The target is a DUF1795 domain-containing protein from Pseudomonadota: MKIAIPSDKGMSFYWWPKLPSVSGWHQDKDSSFHYSVNALAPDNSTFSNAETVIYAKAIYKPRDPEVKSIEMLIARDKKEFLTSVPSVKTQEVKPLITADGKQFKSFTFFPNGPGSWERVTYGEEGEFFLIFTISSRSKSGYDAAEGTYEKLISLYKE

The starting design is a 66-residue minibinder: SQLIQLITFMINEFLKEVIEYIKENPQLSDEQLLEKIKKMLKLFIKAIIEAIEENKKDPLFPDDDQ

Co-folded model of the target and the binder:
Amino acid sequence: MKIAIPSDKGMSFYWWPKLPSVSGWHQDKDSSFHYSVNALAPDNSTFSNAETVIYAKAIYKPRDPEVKSIEMLIARDKKEFLTSVPSVKTQEVKPLITADGKQFKSFTFFPNGPGSWERVTYGEEGEFFLIFTISSRSKSGYDAAEGTYEKLISLYKE
Amino acid sequence: SQLIQLITFMINEFLKEVIEYIKENPQLSDEQLLEKIKKMLKLFIKAIIEAIEENKKDPLFPDDDQ
Repeated sequence: MKIAIPSDKGMSFYWWPKLPSVSGWHQDKDSSFHYSVNALAPDNSTFSNAETVIYAKAIYKPRDPEVKSIEMLIARDKKEFLTSVPSVKTQEVKPLITADGKQFKSFTFFPNGPGSWERVTYGEEGEFFLIFTISSRSKSGYDAAEGTYEKLISLYKE
Repeated sequence: SQLIQLITFMINEFLKEVIEYIKENPQLSDEQLLEKIKKMLKLFIKAIIEAIEENKKDPLFPDDDQ
């Protein structure tokens, strides 16, 4: 669903990429509106209190004109990870294929010390960049949920 | 309830755009500001109606509204 907000620069569009339902996880509506993402948490937890979360967001390209390509978006995220987690190891991992056959590049951002275990998958659809993230405060939490993250993206379609 | 949250979200984002426009254009008269805000408001009303109709057909949170 695209949400349109008028501005002095024309229309700005918000798109929360829709993720399918999977057993054991639910959408956190309050966090989704608060962070402007589609936020998922394990059942019996919230997005803010869970050890492991999954979320998806879209960037409307004209609203972030300094990011001129998906490669620049990825480079910016790598820099931001390194700044906040100096020990982070970035590794490109297998791309994920969506339900409608799009191949999205995927990277892990694993700390060597304090930090969160993350995987970020990057896509592009029309005037939007798509970003799908799993983040866990523990390696075991990440390992337990990576399959769910991959399944959610494999069921994603425009 | 998700419809109320959606409308609240859209109102808050629209107000941020209006406030930012006012802050970025301190040289404009009240009449110039009102004219621009009226145009933005007309577009926003259309956007609200479209979002309501779209959310009925394809809810953001389908497991919340049965």

The binder lays two helices and a tail loop across the target. One side of the site offers the hydrophobic Met1, Ile3, Ile5, Pro6 and Trp16, mostly on strands, leading to a polar loop at Ser7 and Asp8. The other side is a helix carrying Lys29, Asp30 and Phe33, with Gln27 and Lys18 within reach of the binder's tail.

Every structure and binding outcome here is computed rather than measured. Each trial changes the best design so far, called the template, and is compared with it.

Problem: In the binder, first-helix Phe9 rests on target Ile3, Trp16 and Phe33, second-helix Asp30 has no steady contact, and tail Pro62 grazes Gln27. Is p.Phe9Trp/p.Asp30Lys/p.Pro62Asp predicted to help or harm binding?

Solution: It helps, and becomes the template. Trp9 keeps the old contacts, adds target Ile5, Tyr14 and Ser36, and hydrogen-bonds to Ser36 and the Phe33 backbone. Binder Asp62 forms a salt bridge with Lys18, while Lys30 stays unengaged. Tryptophan's larger ring and NH donor plausibly suit this spot, though the three changes share the credit.

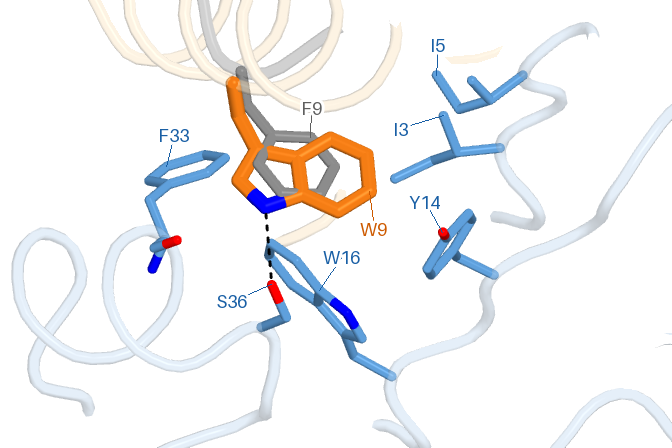
The p.Phe9Trp change among target Ile3, Ile5, Tyr14, Trp16, Phe33 and Ser36, with the old side chain gray, the new one orange and target residues blue. The close-ups each come from a single predicted structure, whose polar contacts are dashed; the discussion ignores those that don't recur across predictions.

Problem: Binder Gln5, in the first helix, hydrogen-bonds to target Asp30 and touches Phe33, while binder Asp62 pairs with Lys18. Does p.Gln5Met/p.Asp62Leu clear the template's bar for predicted binding?

Solution: Yes, it surpasses the template and replaces it. Met5 lies against target Asp30 and Phe33, Leu62 lies against Lys18, and the tail gains contacts with Asn38 and Gln27. Nonpolar packing may be worth more here than exposed polar bonds, but neither change is tested alone.

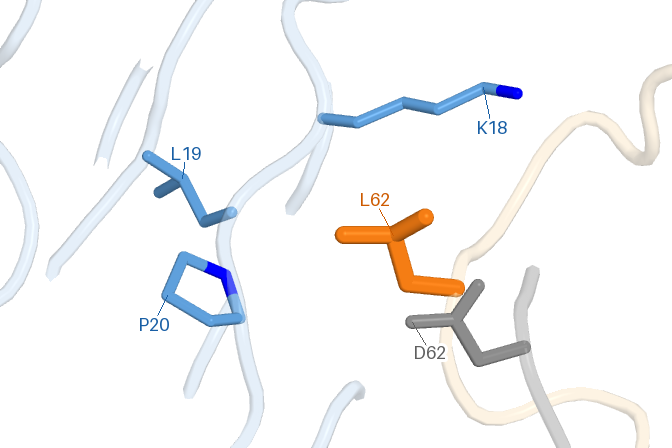
The p.Asp62Leu change beside target Lys18, Leu19 and Pro20.

Problem: Gln2, near the binder's N-terminus, only brushes target Lys29 and Phe33. Does p.Gln2Tyr compromise predicted binding?

Solution: No, it is an improvement and is carried forward. Tyr2 settles against both residues, and binder Leu62 also reaches Pro20. An aromatic ring probably offers a broader surface to the target's phenyl ring and the hydrocarbon stem of its lysine.

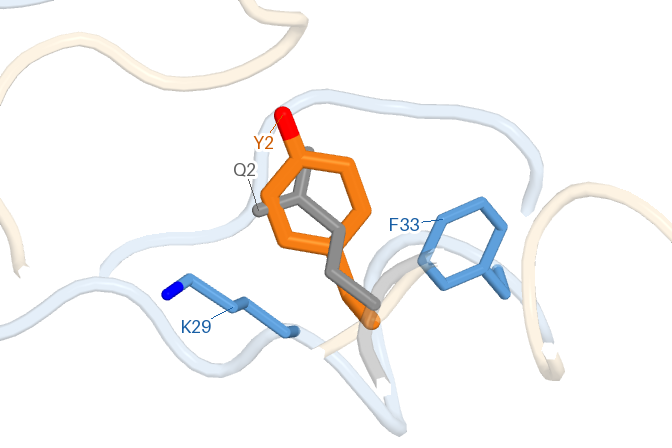
The p.Gln2Tyr change beside target Lys29 and Phe33.

Problem: Leu60, in the binder's tail, nestles among target Met1, Ile3, Trp16 and Phe33. Does p.Leu60Phe reduce predicted affinity?

Solution: Yes, sharply, so the template stays. Phe60 retains the other contacts but loses target Phe33. The likely trouble is shape, with a flat, rigid ring fitting poorly where a branched leucine sits well.

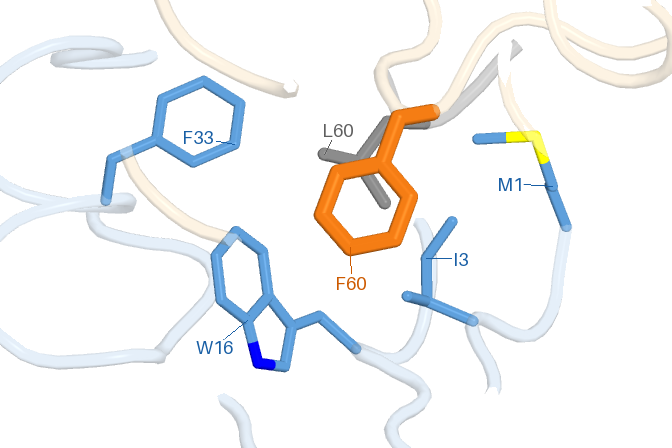
The p.Leu60Phe change among target Met1, Ile3, Trp16 and Phe33.

Problem: Binder Tyr2 covers target Lys29 and Phe33, first-helix Tyr21 touches Asp8, and Leu62 touches Lys18 and Pro20. Should p.Tyr2Gln/p.Tyr21Leu/p.Leu62Asp count as a predicted gain of binding?

Solution: No, it loses binding and is dropped. Gln2 hardly reaches its neighbors, while Leu21 still meets target Asp8. Asp62 regains the Lys18 salt bridge and adds hydrogen bonds to Ser21 and, through backbone, Gln27. These do not rescue the variant. Undoing the helpful Tyr2 probably contributes, though the effects cannot be separated.

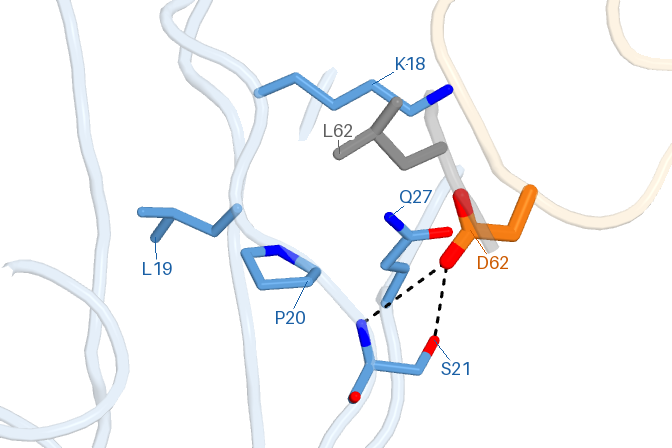
The p.Leu62Asp change near target Lys18, Pro20, Ser21 and Gln27.

Problem: In the binder's tail, Pro59 makes a backbone hydrogen bond to target Lys18, Leu62 rests on Lys18 and Pro20, and Asp63 hydrogen-bonds to Ser21. Is p.Pro59Leu/p.Leu62Val/p.Asp63Glu a predicted improvement?

Solution: No, it is a large step backward and is set aside. The prediction cannot place this binder reliably, so its contacts are unknown. Losing proline's rigidity might loosen the tail, but that is conjecture.

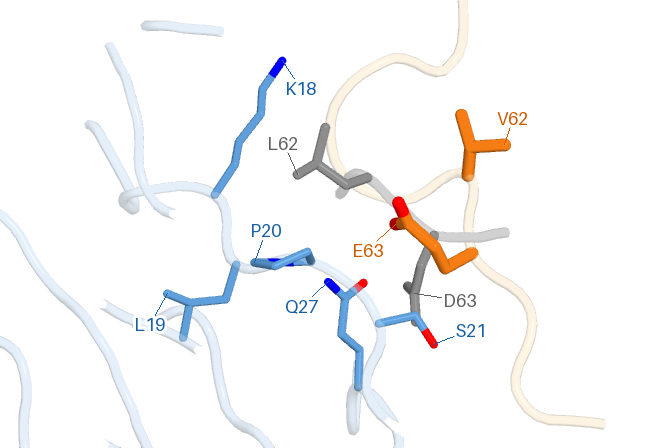
The p.Leu62Val/p.Asp63Glu changes near target Lys18, Pro20, Ser21 and Gln27, with the variant laid onto the earlier design's pose.

Problem: Glu17, in the binder's first helix, touches target Ser7 and sits near the like charge of Asp8. Does p.Glu17Asp help or harm in the prediction?

Solution: It harms greatly and is not kept. Asp17 still touches Ser7 and even forms a salt bridge with target Arg63, while binder Glu13 loses its hydrogen bond to Tyr14. The contacts do not clearly explain so large a drop. Aspartate's smaller nonpolar surface and poor fit to helices may matter.

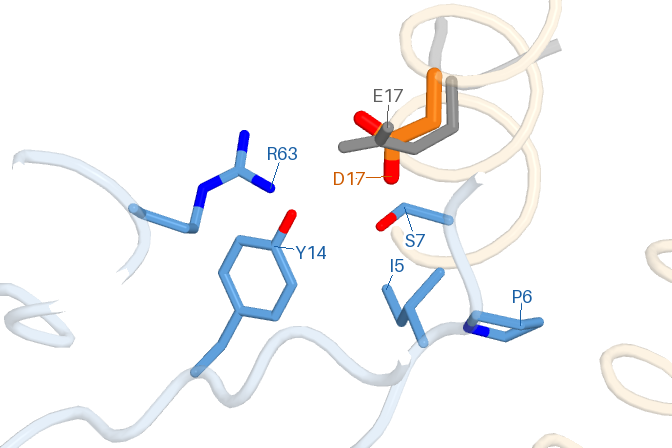
The p.Glu17Asp change near target Ile5, Ser7, Tyr14 and Arg63.

Problem: Ala51, in the binder's second helix, makes only glancing contact with target Met1. Is p.Ala51Val predicted to be at least as good as the template?

Solution: No, it falls far short and is discarded. Val51 meets target Met1 and Ile3, while binder Leu6 loses Ile3. The extra bulk may crowd a snug junction, and valine is also less at home in a helix than alanine.

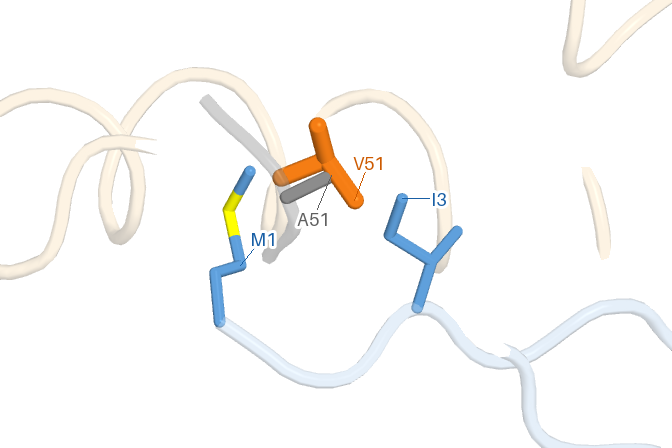
The p.Ala51Val change beside target Met1 and Ile3.

Problem: Binder Met5 spans target Asp30 and Phe33. Does p.Met5Phe compromise modelled binding?

Solution: Yes, severely, and Met5 stays. Phe5 touches target Phe33 but loses Asp30. A stiff ring probably cannot follow the surface of the target helix as methionine's flexible chain does.

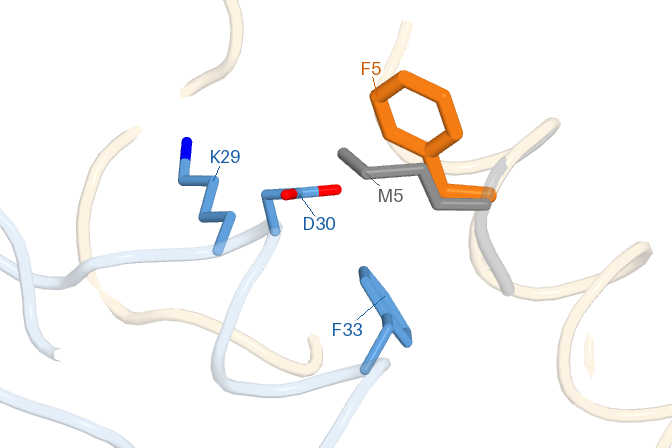
The p.Met5Phe change near target Lys29, Asp30 and Phe33.

Problem: With binder Met5 again lying across target Asp30 and Phe33, does p.Met5Ile lower the expected affinity?

Solution: Yes, by a wide margin, leaving the template as it is. Ile5 also keeps only target Phe33, and binder Glu54 loses Met1. Isoleucine is about methionine's size but branches next to the backbone, which suggests that reach matters beyond hydrophobicity.

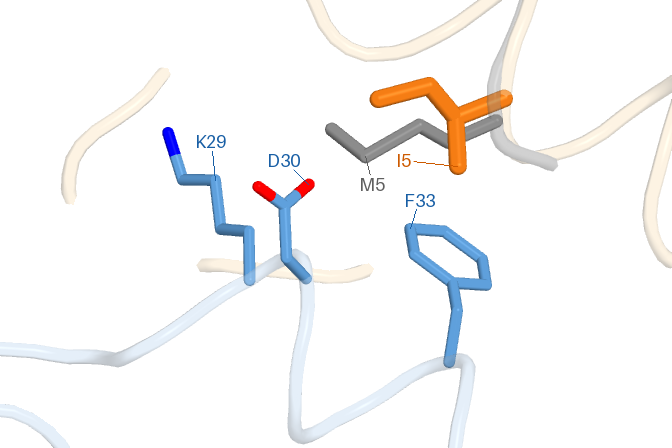
The p.Met5Ile change near target Lys29, Asp30 and Phe33.

Problem: Binder Glu17 rests on target Ser7, close to the negative Asp8. Is p.Glu17Leu a gain-of-binding variant in the model?

Solution: Yes, it gains binding and becomes the template. Leu17 keeps Ser7 and adds target Ile5. Binder Phe14 also reaches Ile5, Glu20 forms a salt bridge with Arg63, and Glu13 trades its hydrogen bond to Tyr14 for packing. Leucine likely extends the hydrophobic patch, removes a repulsion and supports the helix, a combination neither acidic residue offers.

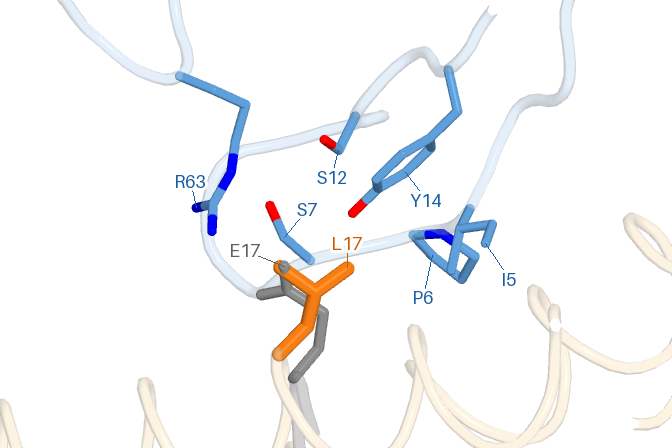
The p.Glu17Leu change near target Ile5, Ser7, Tyr14 and Arg63.

Problem: In this template, binder Met5 still contacts target Asp30 and Phe33. Does p.Met5Val improve predicted binding?

Solution: No, it is a major setback and is left behind. Val5 touches only target Phe33, and binder Phe61 loses Asn38. Like phenylalanine and isoleucine, valine misses Asp30, strengthening the case for a long, unbranched side chain.

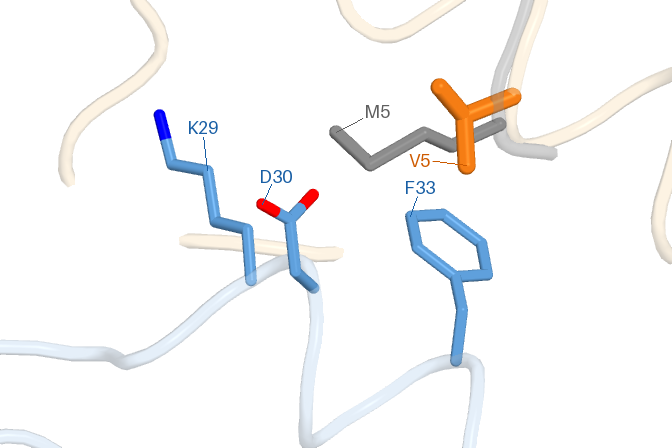
The p.Met5Val change near target Lys29, Asp30 and Phe33.

Problem: Binder Tyr2 lies on target Lys29 and Phe33, and second-helix Asn55 touches Met1. Tail Asp58 touches Met1, hydrogen-bonds to its backbone and pairs with Lys18. Is p.Tyr2Phe/p.Asn55Gln/p.Asp58Thr expected to help or harm?

Solution: It harms badly, and the template stands. No trustworthy bound arrangement emerges. Removing the charge at binder position 58 is the least conservative change and a reasonable suspect, but this trial cannot assign blame.

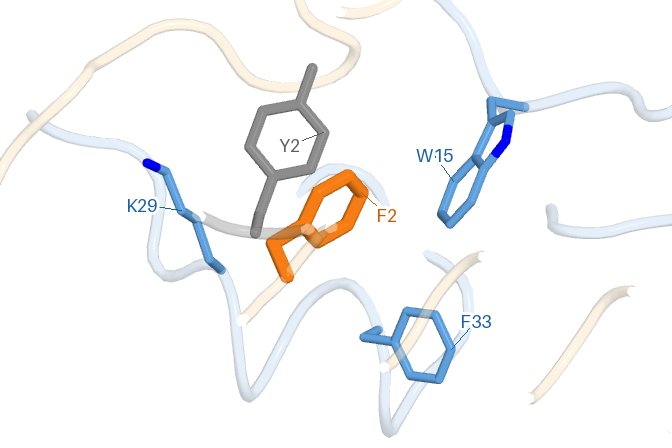
The p.Tyr2Phe change near target Trp15, Lys29 and Phe33.

Problem: Phe61, in the binder's tail, contacts target Trp16, Gln27, Lys29, Ser32, Phe33 and Asn38. Binder Asp63 now touches Gln27 and forms a salt bridge with Lys29. Does p.Phe61Thr/p.Asp63Asn at least match the template's predicted binding?

Solution: No, it lands far below and is dropped. Thr61 just skims target Gln27, Asn63 has no lasting contact, and binder Tyr2, Asn55 and Leu60 all lose contacts. Losing both the ring and the charge probably unseats the tail.

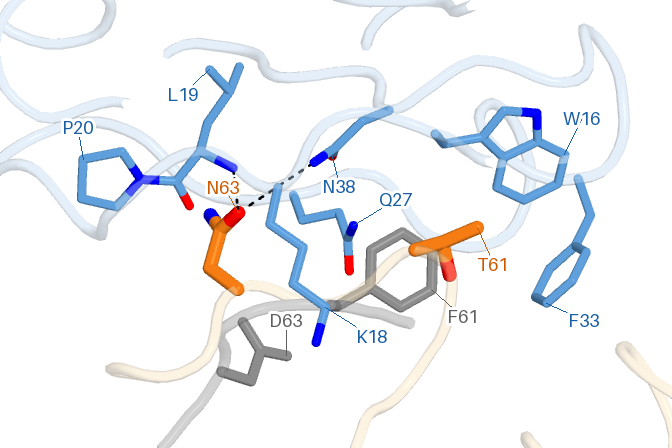
The p.Phe61Thr/p.Asp63Asn changes near target Trp16, Lys18, Gln27, Phe33 and Asn38.

Problem: Phe44, in the binder's second helix, covers target Ile5 and Pro6. Does p.Phe44Ile compromise computed binding?

Solution: Yes, it weakens it, so Phe44 stays. Ile44 holds on to Pro6 but loses target Ile5. The smaller side chain seems unable to span both.

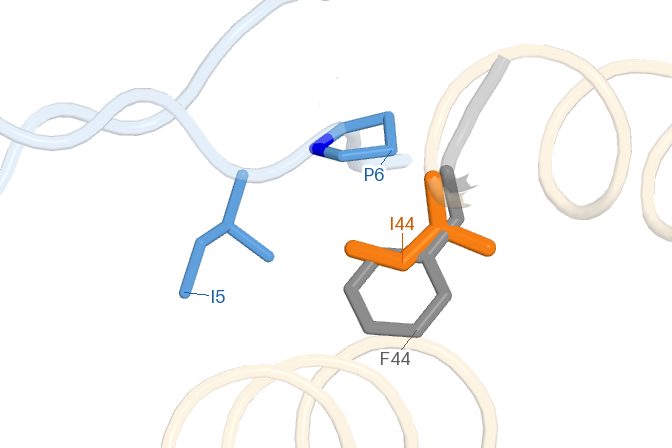
The p.Phe44Ile change beside target Ile5 and Pro6.

Problem: Binder Phe44 sits on target Ile5 and Pro6, while Phe61 lies amid Trp16, Phe33 and their neighbors. Does p.Phe44Trp/p.Phe61Glu reduce predicted affinity?

Solution: Yes, drastically, and neither change is kept. The model finds no dependable placement for the binder. A charge against the target's aromatic rings could be costly, and tryptophan could be too bulky, but either explanation is a guess.

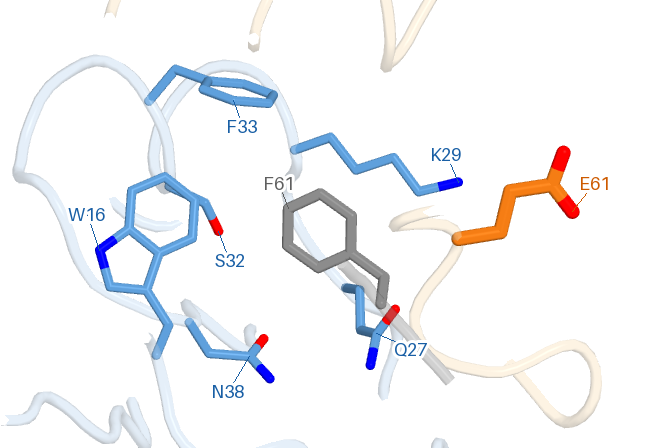
The p.Phe61Glu change near target Trp16, Gln27, Lys29, Ser32, Phe33 and Asn38, with the variant laid onto the earlier design's pose.

Problem: Phe14, in the binder's first helix, contacts target Ile5 and Pro6, and binder Asp63 contacts Gln27 and Lys29. Does p.Phe14Tyr/p.Asp63Ala qualify as a predicted gain of binding?

Solution: No, it loses heavily and is set aside. Tyr14 keeps the same partners. Ala63 gives up the salt bridge and only grazes target Leu19, Pro20 and Ser21, while binder Phe61 loses Lys29. A shifted tail, a hydroxyl in nonpolar surroundings, or both could be responsible.

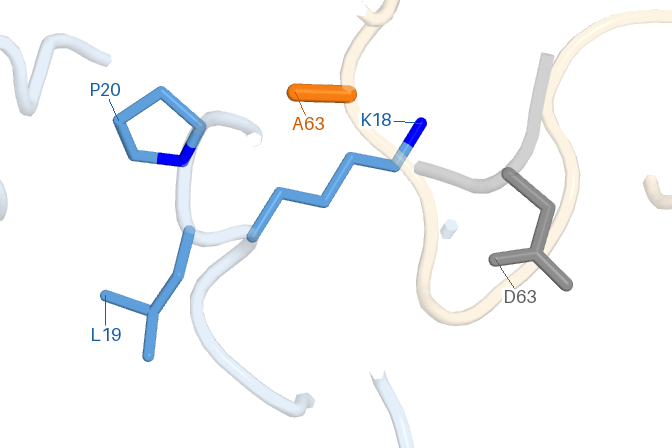
The p.Asp63Ala change near target Lys18, Leu19 and Pro20, with the old binder laid onto the new pose.

Problem: Glu13, in the binder's first helix, leans on target Ile5 and Tyr14, while binder Phe61 reaches from Trp16 to Lys29 and Asn38. Is p.Glu13Arg/p.Phe61Met an improvement in modelled binding?

Solution: No, it is much worse, and the template is unchanged. Arg13 keeps both contacts despite the reversed charge. Met61 loses target Lys29 and Asn38, and binder Asp63 loses its salt bridge. Methionine may fill the space less well than a ring, though arginine could also contribute.

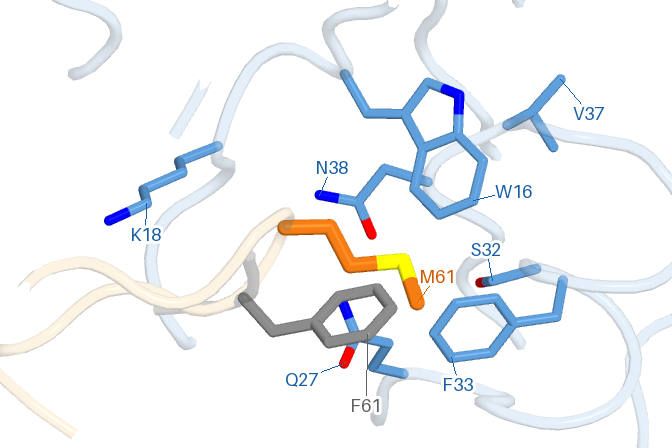
The p.Phe61Met change near target Trp16, Gln27, Ser32, Phe33 and Asn38.

Problem: Binder Asp58 holds target Met1 by packing and a hydrogen bond to its backbone, and forms a salt bridge with Lys18. Is p.Asp58Asn predicted to help or harm?

Solution: It harms substantially and is not adopted. Asn58 hydrogen-bonds to target Lys18 but lets go of Met1, and binder Leu62 slips off Lys18. Because the shape hardly changes, the carboxylate itself is probably what secures this stretch of tail.

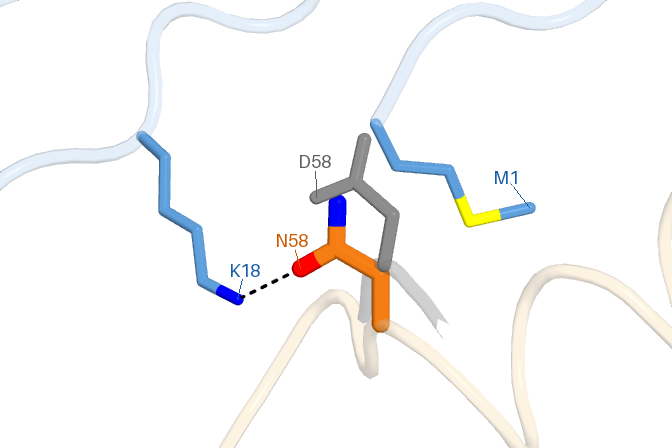
The p.Asp58Asn change beside target Met1 and Lys18.

The best design overall is the template from trial 11, which differs from the start by p.Gln2Tyr/p.Gln5Met/p.Phe9Trp/p.Glu17Leu/p.Asp30Lys/p.Pro62Leu. Its predicted binding is far better than the starting design's, and its interface is modelled with confidence.

Its sequence is: SYLIMLITWMINEFLKLVIEYIKENPQLSKEQLLEKIKKMLKLFIKAIIEAIEENKKDPLFLDDDQ

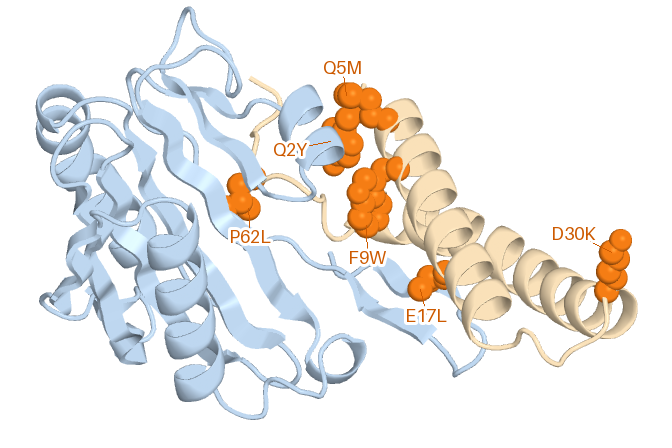
The whole final complex, with the target pale blue, the binder pale orange and side chains that differ from the start as orange spheres.

The predictions favor a binder that covers the target's hydrophobic surface with closely fitted side chains. Against the target helix bearing Phe33, that means tyrosine at binder position 2 and long, flexible methionine at 5. Over the strands and Pro6, it means leucine at 17 and phenylalanine at 44. Trp9 and Phe14 also make central contacts, although neither is tested in isolation.

In the binder's tail, the predictions favor negative Asp58 between target Met1 and Lys18, and Leu60 against Met1, Trp16 and Phe33. The broadly packed Phe61, nonpolar Leu62 and salt-bridging Asp63 look worth keeping too, on evidence from combined changes only.

They disfavor a ring or a beta-branched residue at binder position 5, an acid at 17, a smaller side chain at 44, added bulk at 51 or 60, and loss of the charge at 58. On this target, a new salt bridge or extra hydrophobic bulk does not by itself promise better predicted binding, and fit appears to count for more.